Biochemist: The target is the putative HNH nuclease YajD, possibly just one domain of it: MEWPARYCAQHKSLEDTADEKKRDYWKYNHITRNRSVSKREQYKFYKTQQWKHLRQLVLDRDYYLCQYCKARGRLTQGNIVDHVVPIEADANGMSDASNLVTCCKSCHQAKTAWEKTYYGTGQSNVLKGSQRLRDVKRIVELIDRQQ

The starting design is an antibody Fv: VH: EVQLQQSGAELVKPGASVKLSCTASGFVSNKQYVHWVKQRPEQGLEWIGRIKPANGDTKYDPKFQGKATITADTSSNTAYLQLSSLTSEDTAVYYCARGYLMQYWGQGTTLTVSS VL: DIVLTQSQKFMSTSVGDRVSVTCKASQNIYSFLAWYQQKPGQSPKALIYSASVRLSGVPDRFTGSGSGTDFTLTISNVQSEDLAEYFCQQMNSNPLTFGGGTKLEIK

Folding the sequences together gives this model.
């Protein structure tokens, strides 16, 4: 079964001319990618052995099942490890295994899209002071209501 | 609820071999590690090794290379520990533990090596 | 091999007290340390992983702390059922290794 288009709302915007693409890439590389020290710290963290151990720990703890699907009563394999509260919204949770869950690609995409609205995460957004949510069932309810 | 049931106590003679088993019930993933741990009162807990049942990938503490062989049968959710050329130093309680965290433990199997 | 040292082999305490069990690693293990409880005649039970995260069903009077080489399991408001031996275990590198254990007696 294919996911509805709404889970793919984060399609790249334009495949325009090479000059426009270079300008967008430059802006992304110099302004968006580096607008916060935490994004650079995130990139470095994901390359560490600490991350590799945490990822395997979480996958194994969750039986390689998507925890967002499990909250909906579905058993779906997952191979992505997601920060429940995104690092951009709480840097203290970056290496915290209690802030990590296994998820499938579809739920990860839907959650990332929801986070842009709820927390103000992502390119060109302003980070909001919204309550940091750690309850997977509550997050799934909010994601589903946004549909 | 994951539960690990280990095979019963063994009394064996030096020089023999023994194969201990650990069967999981409840929901498990073949990608989870199954570990074997030896416990003697004076030496505490010693990690023997582990297996990933999905692909048979094993790792051993070098001290147990040649002594221990860990295998798994995914169809029965059972892991095995074979110990060869038994000596009195192999007398111990042997535990299986499942998961990267060793969060599930079997009840232990007592092995006594005695002439 | 990474050696884990639990310098106190035995500790004695009273119900209601606060007690701390220490574990020192021979090299940096970041936060890849677990704590286990083994009651007499029973198999080990996992309490804490990633140095400070409680497993489900573990009372909140058990807290883990530390990173790097120095780690602590703290039991607040000790209860009589906390009579056990406590082991630390590192998961940073193979072979996985355990501390020598700390036996907690309740007066």

How does it sit?

Structural biologist: Numbering each chain sequentially, VH Tyr100 in CDR-H3 lies against the target's helical residues His53, Gln56, Leu57 and Asp60. VH Leu101 and VL Tyr49 also meet target Leu57, while VL Phe32 touches target Gln50 and His53. CDR-H1, VH Val2 and VH Tyr104 gather around the target loop from Tyr63 to Leu65. All the structures and binding effects we discuss are computed predictions, not experimental findings.

Biochemist: The first round swaps VH lysine 52 to leucine and VH leucine 101 to glutamine. What happens?

Structural biologist: The pair is predicted to be tolerated, without gain, so the start remains the working design. Position 52 in CDR-H2 loses a marginal touch on target Tyr64, and VH Gln101 still meets target Leu57. The pose shifts, and VH Arg50 gains a salt bridge to target Glu20 while VH Tyr104 leaves target Tyr63, so gains and losses may cancel.

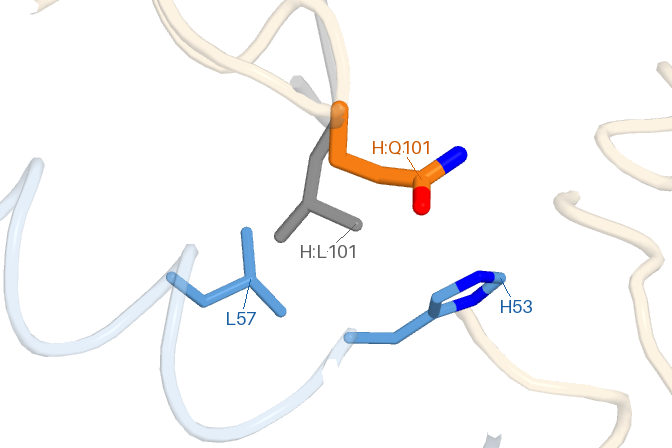
VH leucine 101 (gray) to glutamine (orange) near target His53 and Leu57 (blue), with the old binder overlaid on the new pose. Here and below, any dashes link polar atoms that lie close in one sampled model; the discussion ignores those that don't recur across predictions.

Biochemist: What about VH phenylalanine 27 to tyrosine?

Structural biologist: That comes out ahead in the prediction and enters the working design. Either ring at this CDR-H1 position rests against target Tyr63 and Leu65. Tyrosine adds a hydroxyl and the pose shifts, but the contacts do not explain the gain.

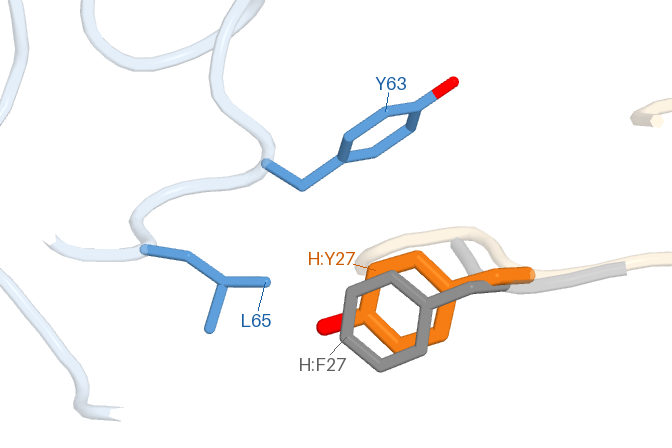
VH phenylalanine 27 to tyrosine, with target Tyr63 and Leu65.

Biochemist: And VH tyrosine 100 to methionine with VL tyrosine 30 to glycine?

Structural biologist: They are predicted to diminish binding and are dropped. In the working design, VH Tyr100 hydrogen-bonds to target His53, and VL Tyr30 in CDR-L1 touches target Gln50. The variant cannot be placed reliably. Methionine lacks the ring and hydroxyl, and glycine has no side chain, so either could be responsible.

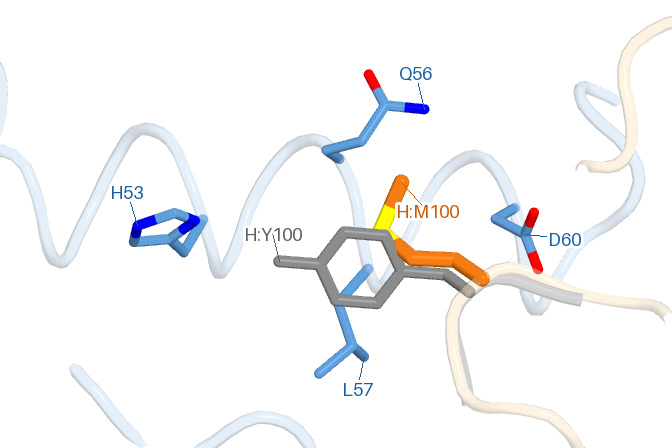
VH tyrosine 100 to methionine, overlaid on the earlier pose, with target His53, Gln56, Leu57 and Asp60.

Biochemist: How does VH glutamine 32 to tyrosine fare?

Structural biologist: It is predicted to be severely damaging, so glutamine stays. This CDR-H1 residue hydrogen-bonds to the backbone of target Asp60 and nestles against target Tyr63. The variant's pose is uncertain, but a bulky, rigid ring probably cannot reproduce the amide's fit.

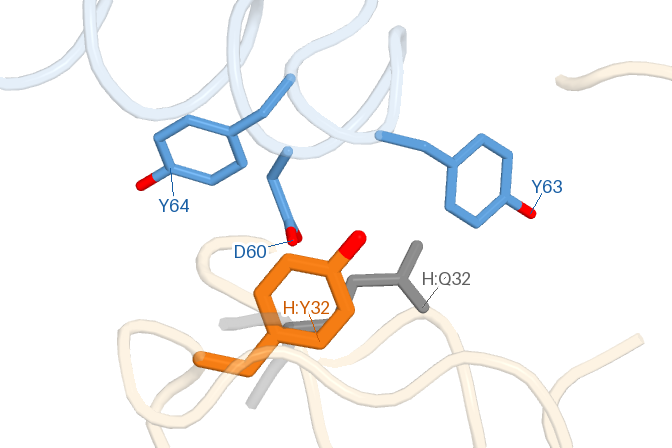
VH glutamine 32 to tyrosine, with target Asp60, Tyr63 and Tyr64.

Biochemist: What of VL tyrosine 49 to glutamate and VL asparagine 92 to serine?

Structural biologist: That round comes out behind in the prediction, and neither is kept. Framework Tyr49 covers target Leu57, while the backbone of Asn92 in CDR-L3 hydrogen-bonds to target His53. No dependable pose emerges afterward. A charge beside leucine may be costly, though the swaps are not separated.

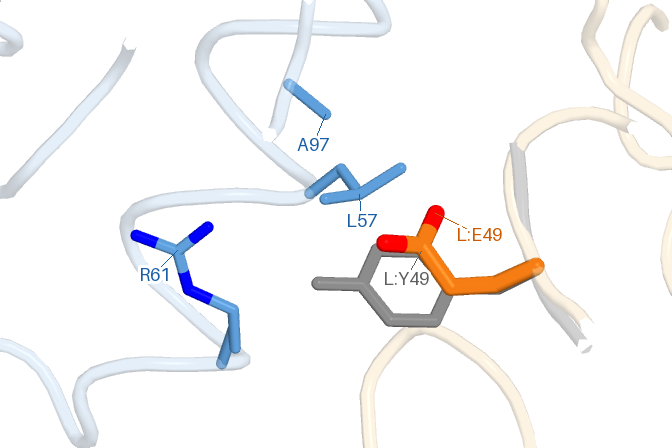
VL tyrosine 49 to glutamate, overlaid on the earlier pose, with target Leu57, Arg61 and Ala97.

Biochemist: And VH tyrosine 27 to lysine plus VH tyrosine 100 to serine?

Structural biologist: They are predicted to diminish binding sharply and are discarded. One ring leaves target Tyr63 and Leu65, and the other leaves the target helix around Gln56. Where the variant sits is unclear, but removing aromatic surface from both patches plausibly costs too much packing.

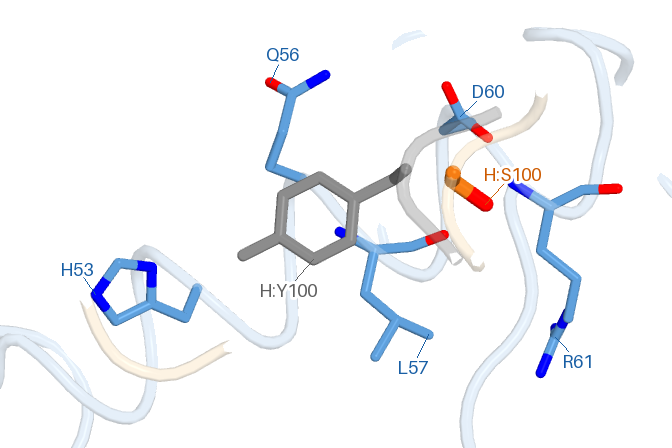
VH tyrosine 100 to serine, overlaid on the earlier pose, with target His53, Gln56, Leu57, Asp60 and Arg61.

Biochemist: What does VL asparagine 92 to threonine do?

Structural biologist: It is predicted to be advantageous and is carried forward. The backbone hydrogen bond to target His53 disappears, and threonine makes no lasting contact. As the pose shifts, VH Ser29 meets target Tyr63 and Tyr64, VH Gln32 trades Tyr63 for Tyr64, and VH Tyr100 loses some packing. The benefit may be indirect, perhaps from branched threonine reshaping its loop.

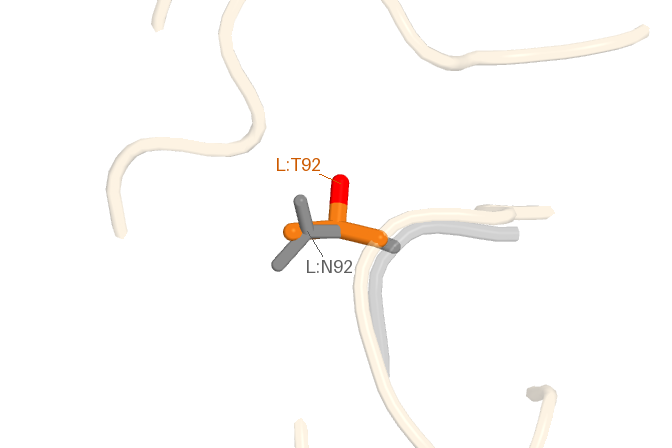
VL asparagine 92 to threonine, with the old binder overlaid on the new pose.

Biochemist: How about VH glutamine 103 to methionine with VH tyrosine 104 to tryptophan?

Structural biologist: These CDR-H3 swaps are predicted to boost binding, and both join the working design. Methionine gives up glutamine's hydrogen bond to target Asp60 but lies against that residue and target Leu57. Where tyrosine only grazes the target, tryptophan settles against Asp60 and Tyr63. Its larger ring may fill the space better, although neither swap can be credited alone.

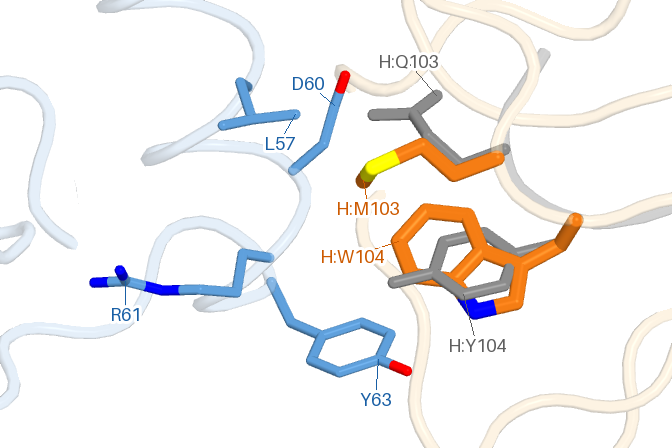
VH glutamine 103 to methionine and tyrosine 104 to tryptophan, with target Leu57, Asp60, Arg61 and Tyr63.

Biochemist: And VL phenylalanine 32 to glutamate?

Structural biologist: The variant comes out far behind in the prediction and is set aside. This CDR-L1 ring spans target Tyr46, Gln49, Gln50 and His53. With glutamate the antibody adopts a different pose, where the new residue touches target Cys8 and forms a salt bridge to target Arg6. That suggests the ring helps hold the original arrangement.

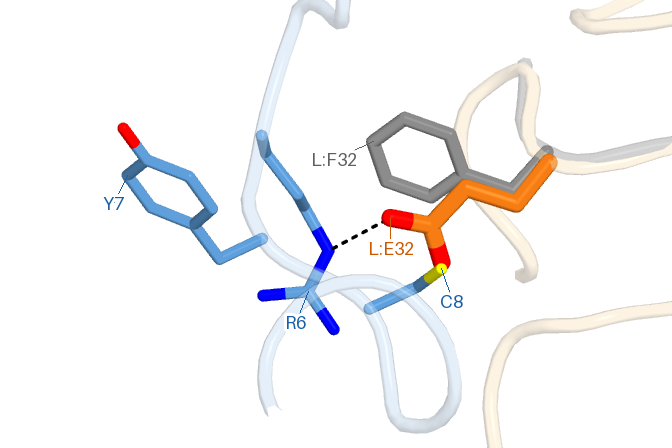
VL phenylalanine 32 to glutamate near target Arg6, Tyr7 and Cys8, with the old binder overlaid on the new pose.

Biochemist: What follows from VH glycine 99 to arginine and VH tyrosine 100 to phenylalanine?

Structural biologist: Together they are predicted to be highly damaging, so the working design stands. Gly99 just brushes target Asp60, and Tyr100 hydrogen-bonds to that residue through its backbone while lying along target Lys52, His53 and Gln56. The variant has no trustworthy placement. Arginine may crowd this close approach despite its complementary charge, and the missing hydroxyl may matter too.

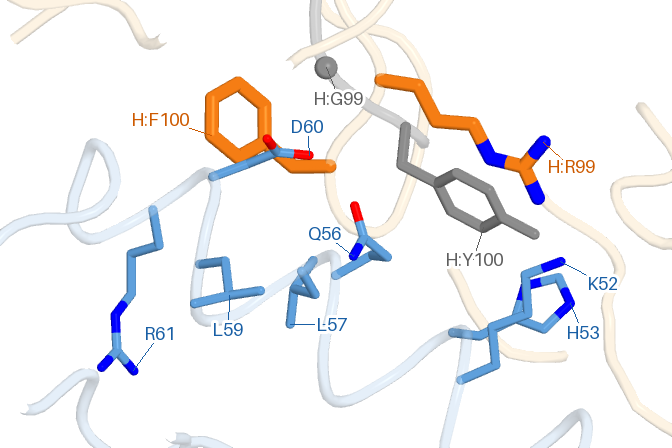
VH glycine 99 to arginine and tyrosine 100 to phenylalanine, overlaid on the earlier pose, with target residues including Lys52, His53, Gln56 and Asp60.

Biochemist: And VH leucine 101 to isoleucine with VL tyrosine 30 to glutamine?

Structural biologist: Binding is predicted to diminish, and neither stays. Isoleucine keeps the contact with target Leu57, but glutamine loses tyrosine's hold on target Gln42, Phe45 and Tyr46. VL Phe32 also slips off target Tyr46. Losing this largely aromatic patch seems the likelier cause.

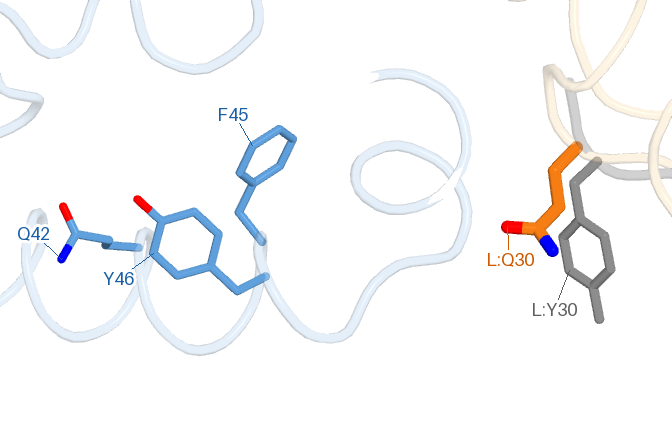
VL tyrosine 30 to glutamine, with target Gln42, Phe45 and Tyr46.

Biochemist: What about VH tyrosine 100 to lysine and VL tyrosine 49 to isoleucine?

Structural biologist: The combination is predicted to be damaging and is left out. Lysine retains the contact with target Gln56 and the backbone bond to Asp60, but loses Lys52 and His53. Isoleucine still reaches target Leu57. The shifted pose adds some contacts but takes VL Phe32 off target Tyr46 and Gln50 and breaks a hydrogen bond from VH Tyr27 to target Gln77. Those losses apparently weigh more.

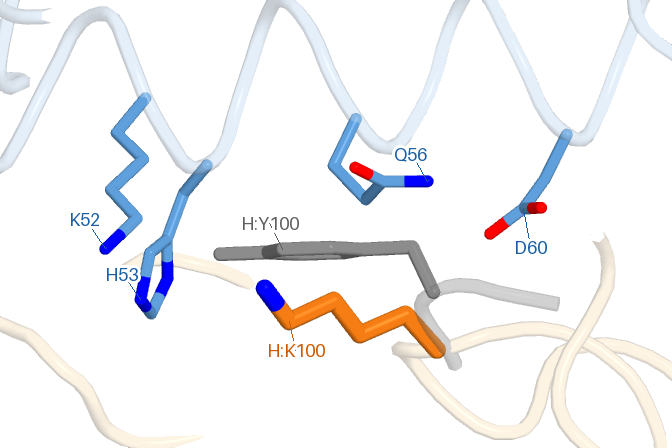
VH tyrosine 100 to lysine, with target Lys52, His53, Gln56 and Asp60.

Biochemist: How does VL asparagine 28 to aspartate fare?

Structural biologist: It is predicted to be tolerated, with no real change, and is not adopted. This CDR-L1 asparagine only skims target Gln42, and aspartate finds no steady partner, so the position looks peripheral.

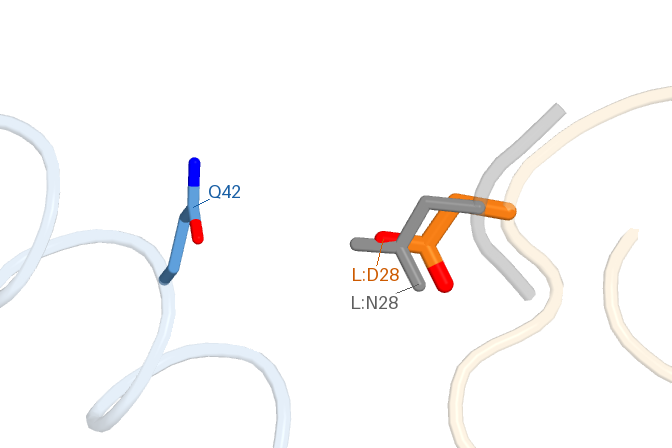
VL asparagine 28 to aspartate, with target Gln42.

Biochemist: And VL serine 31 to aspartate with VL methionine 91 to tyrosine?

Structural biologist: The prediction puts this pair ahead, and the working design takes both. Serine hardly reaches target Tyr46, whereas aspartate rests against it and forms a hydrogen bond, as suits a carboxylate beside a phenol. Tyr91 in CDR-L3 meets target His53, as methionine does, and VH Tyr100 regains its hydrogen bond to that histidine. These bonds may explain the gain, but neither swap is isolated.

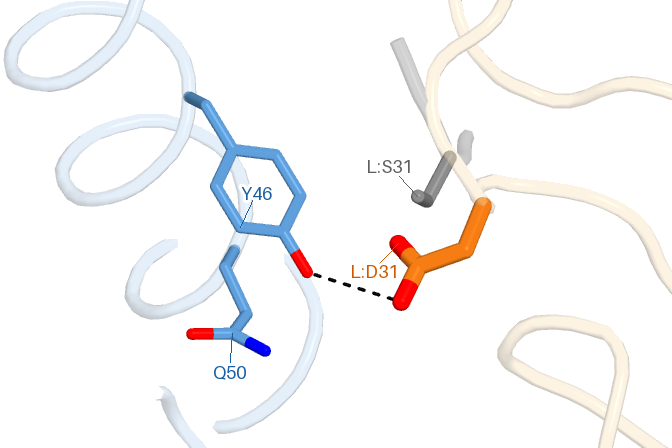
VL serine 31 to aspartate, with target Tyr46 and Gln50.

Biochemist: What of VL tyrosine 30 to alanine and VL arginine 54 to tyrosine?

Structural biologist: They come out behind in the prediction and are not retained. Alanine still touches target Tyr46 but no longer reaches Phe45. Position 54 in CDR-L2 has no steady contact either way, so suspicion falls on the missing ring at position 30.

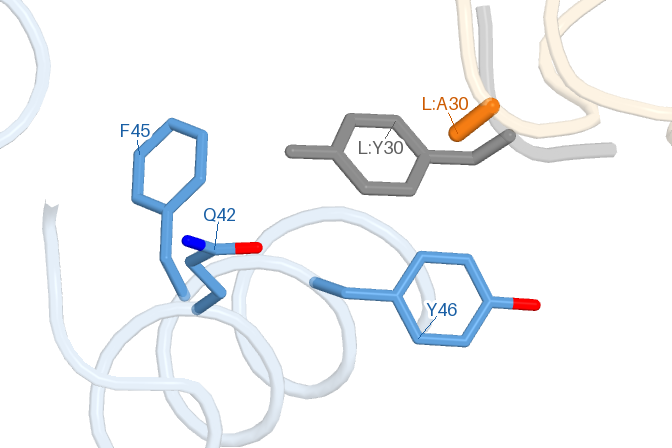
VL tyrosine 30 to alanine, with target Gln42, Phe45 and Tyr46.

Biochemist: Which design is best overall?

Structural biologist: The one carrying VH Tyr27, Met103 and Trp104 with VL Asp31, Tyr91 and Thr92. It comes out far ahead of the start in the prediction, with a confidently modelled interface: VH: EVQLQQSGAELVKPGASVKLSCTASGYVSNKQYVHWVKQRPEQGLEWIGRIKPANGDTKYDPKFQGKATITADTSSNTAYLQLSSLTSEDTAVYYCARGYLMMWWGQGTTLTVSS VL: DIVLTQSQKFMSTSVGDRVSVTCKASQNIYDFLAWYQQKPGQSPKALIYSASVRLSGVPDRFTGSGSGTDFTLTISNVQSEDLAEYFCQQYTSNPLTFGGGTKLEIK

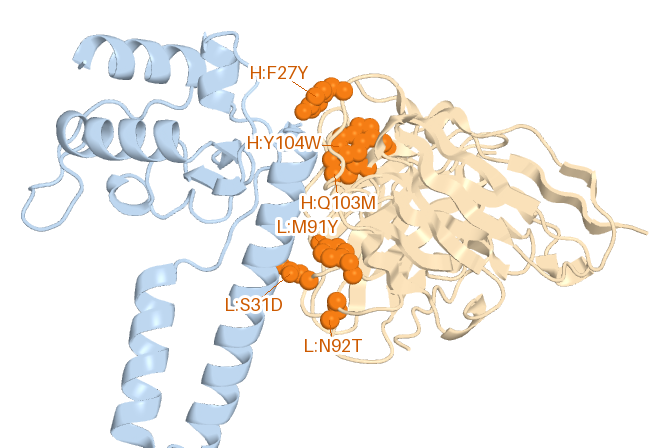
The whole final complex, with the target pale blue, the binder pale orange and side chains that differ from the start as orange spheres.

Biochemist: So what does this target want from a binder?

Structural biologist: The predictions favor aromatic side chains across the site. VH Tyr27 and Trp104 meet the target loop around Tyr63. VH Tyr100, VL Phe32 and VL Tyr91 surround target His53, and VL Tyr30 covers target Phe45 and Tyr46. Target Leu57 appears to suit uncharged neighbors such as VH Leu101 and VL Tyr49. Polar groups are favored where they have partners: VH Gln32 and the VH Tyr100 backbone at target Asp60, VH Tyr27 at target Gln77, and VL Asp31 at target Tyr46.

The clearest things to avoid are tyrosine at VH 32 and glutamate at VL 32. Every round replacing VH Gly99, VH Tyr100, VL Tyr30 or VL Tyr49 also falls behind, so the predictions favor keeping them, though that evidence comes entirely from paired swaps.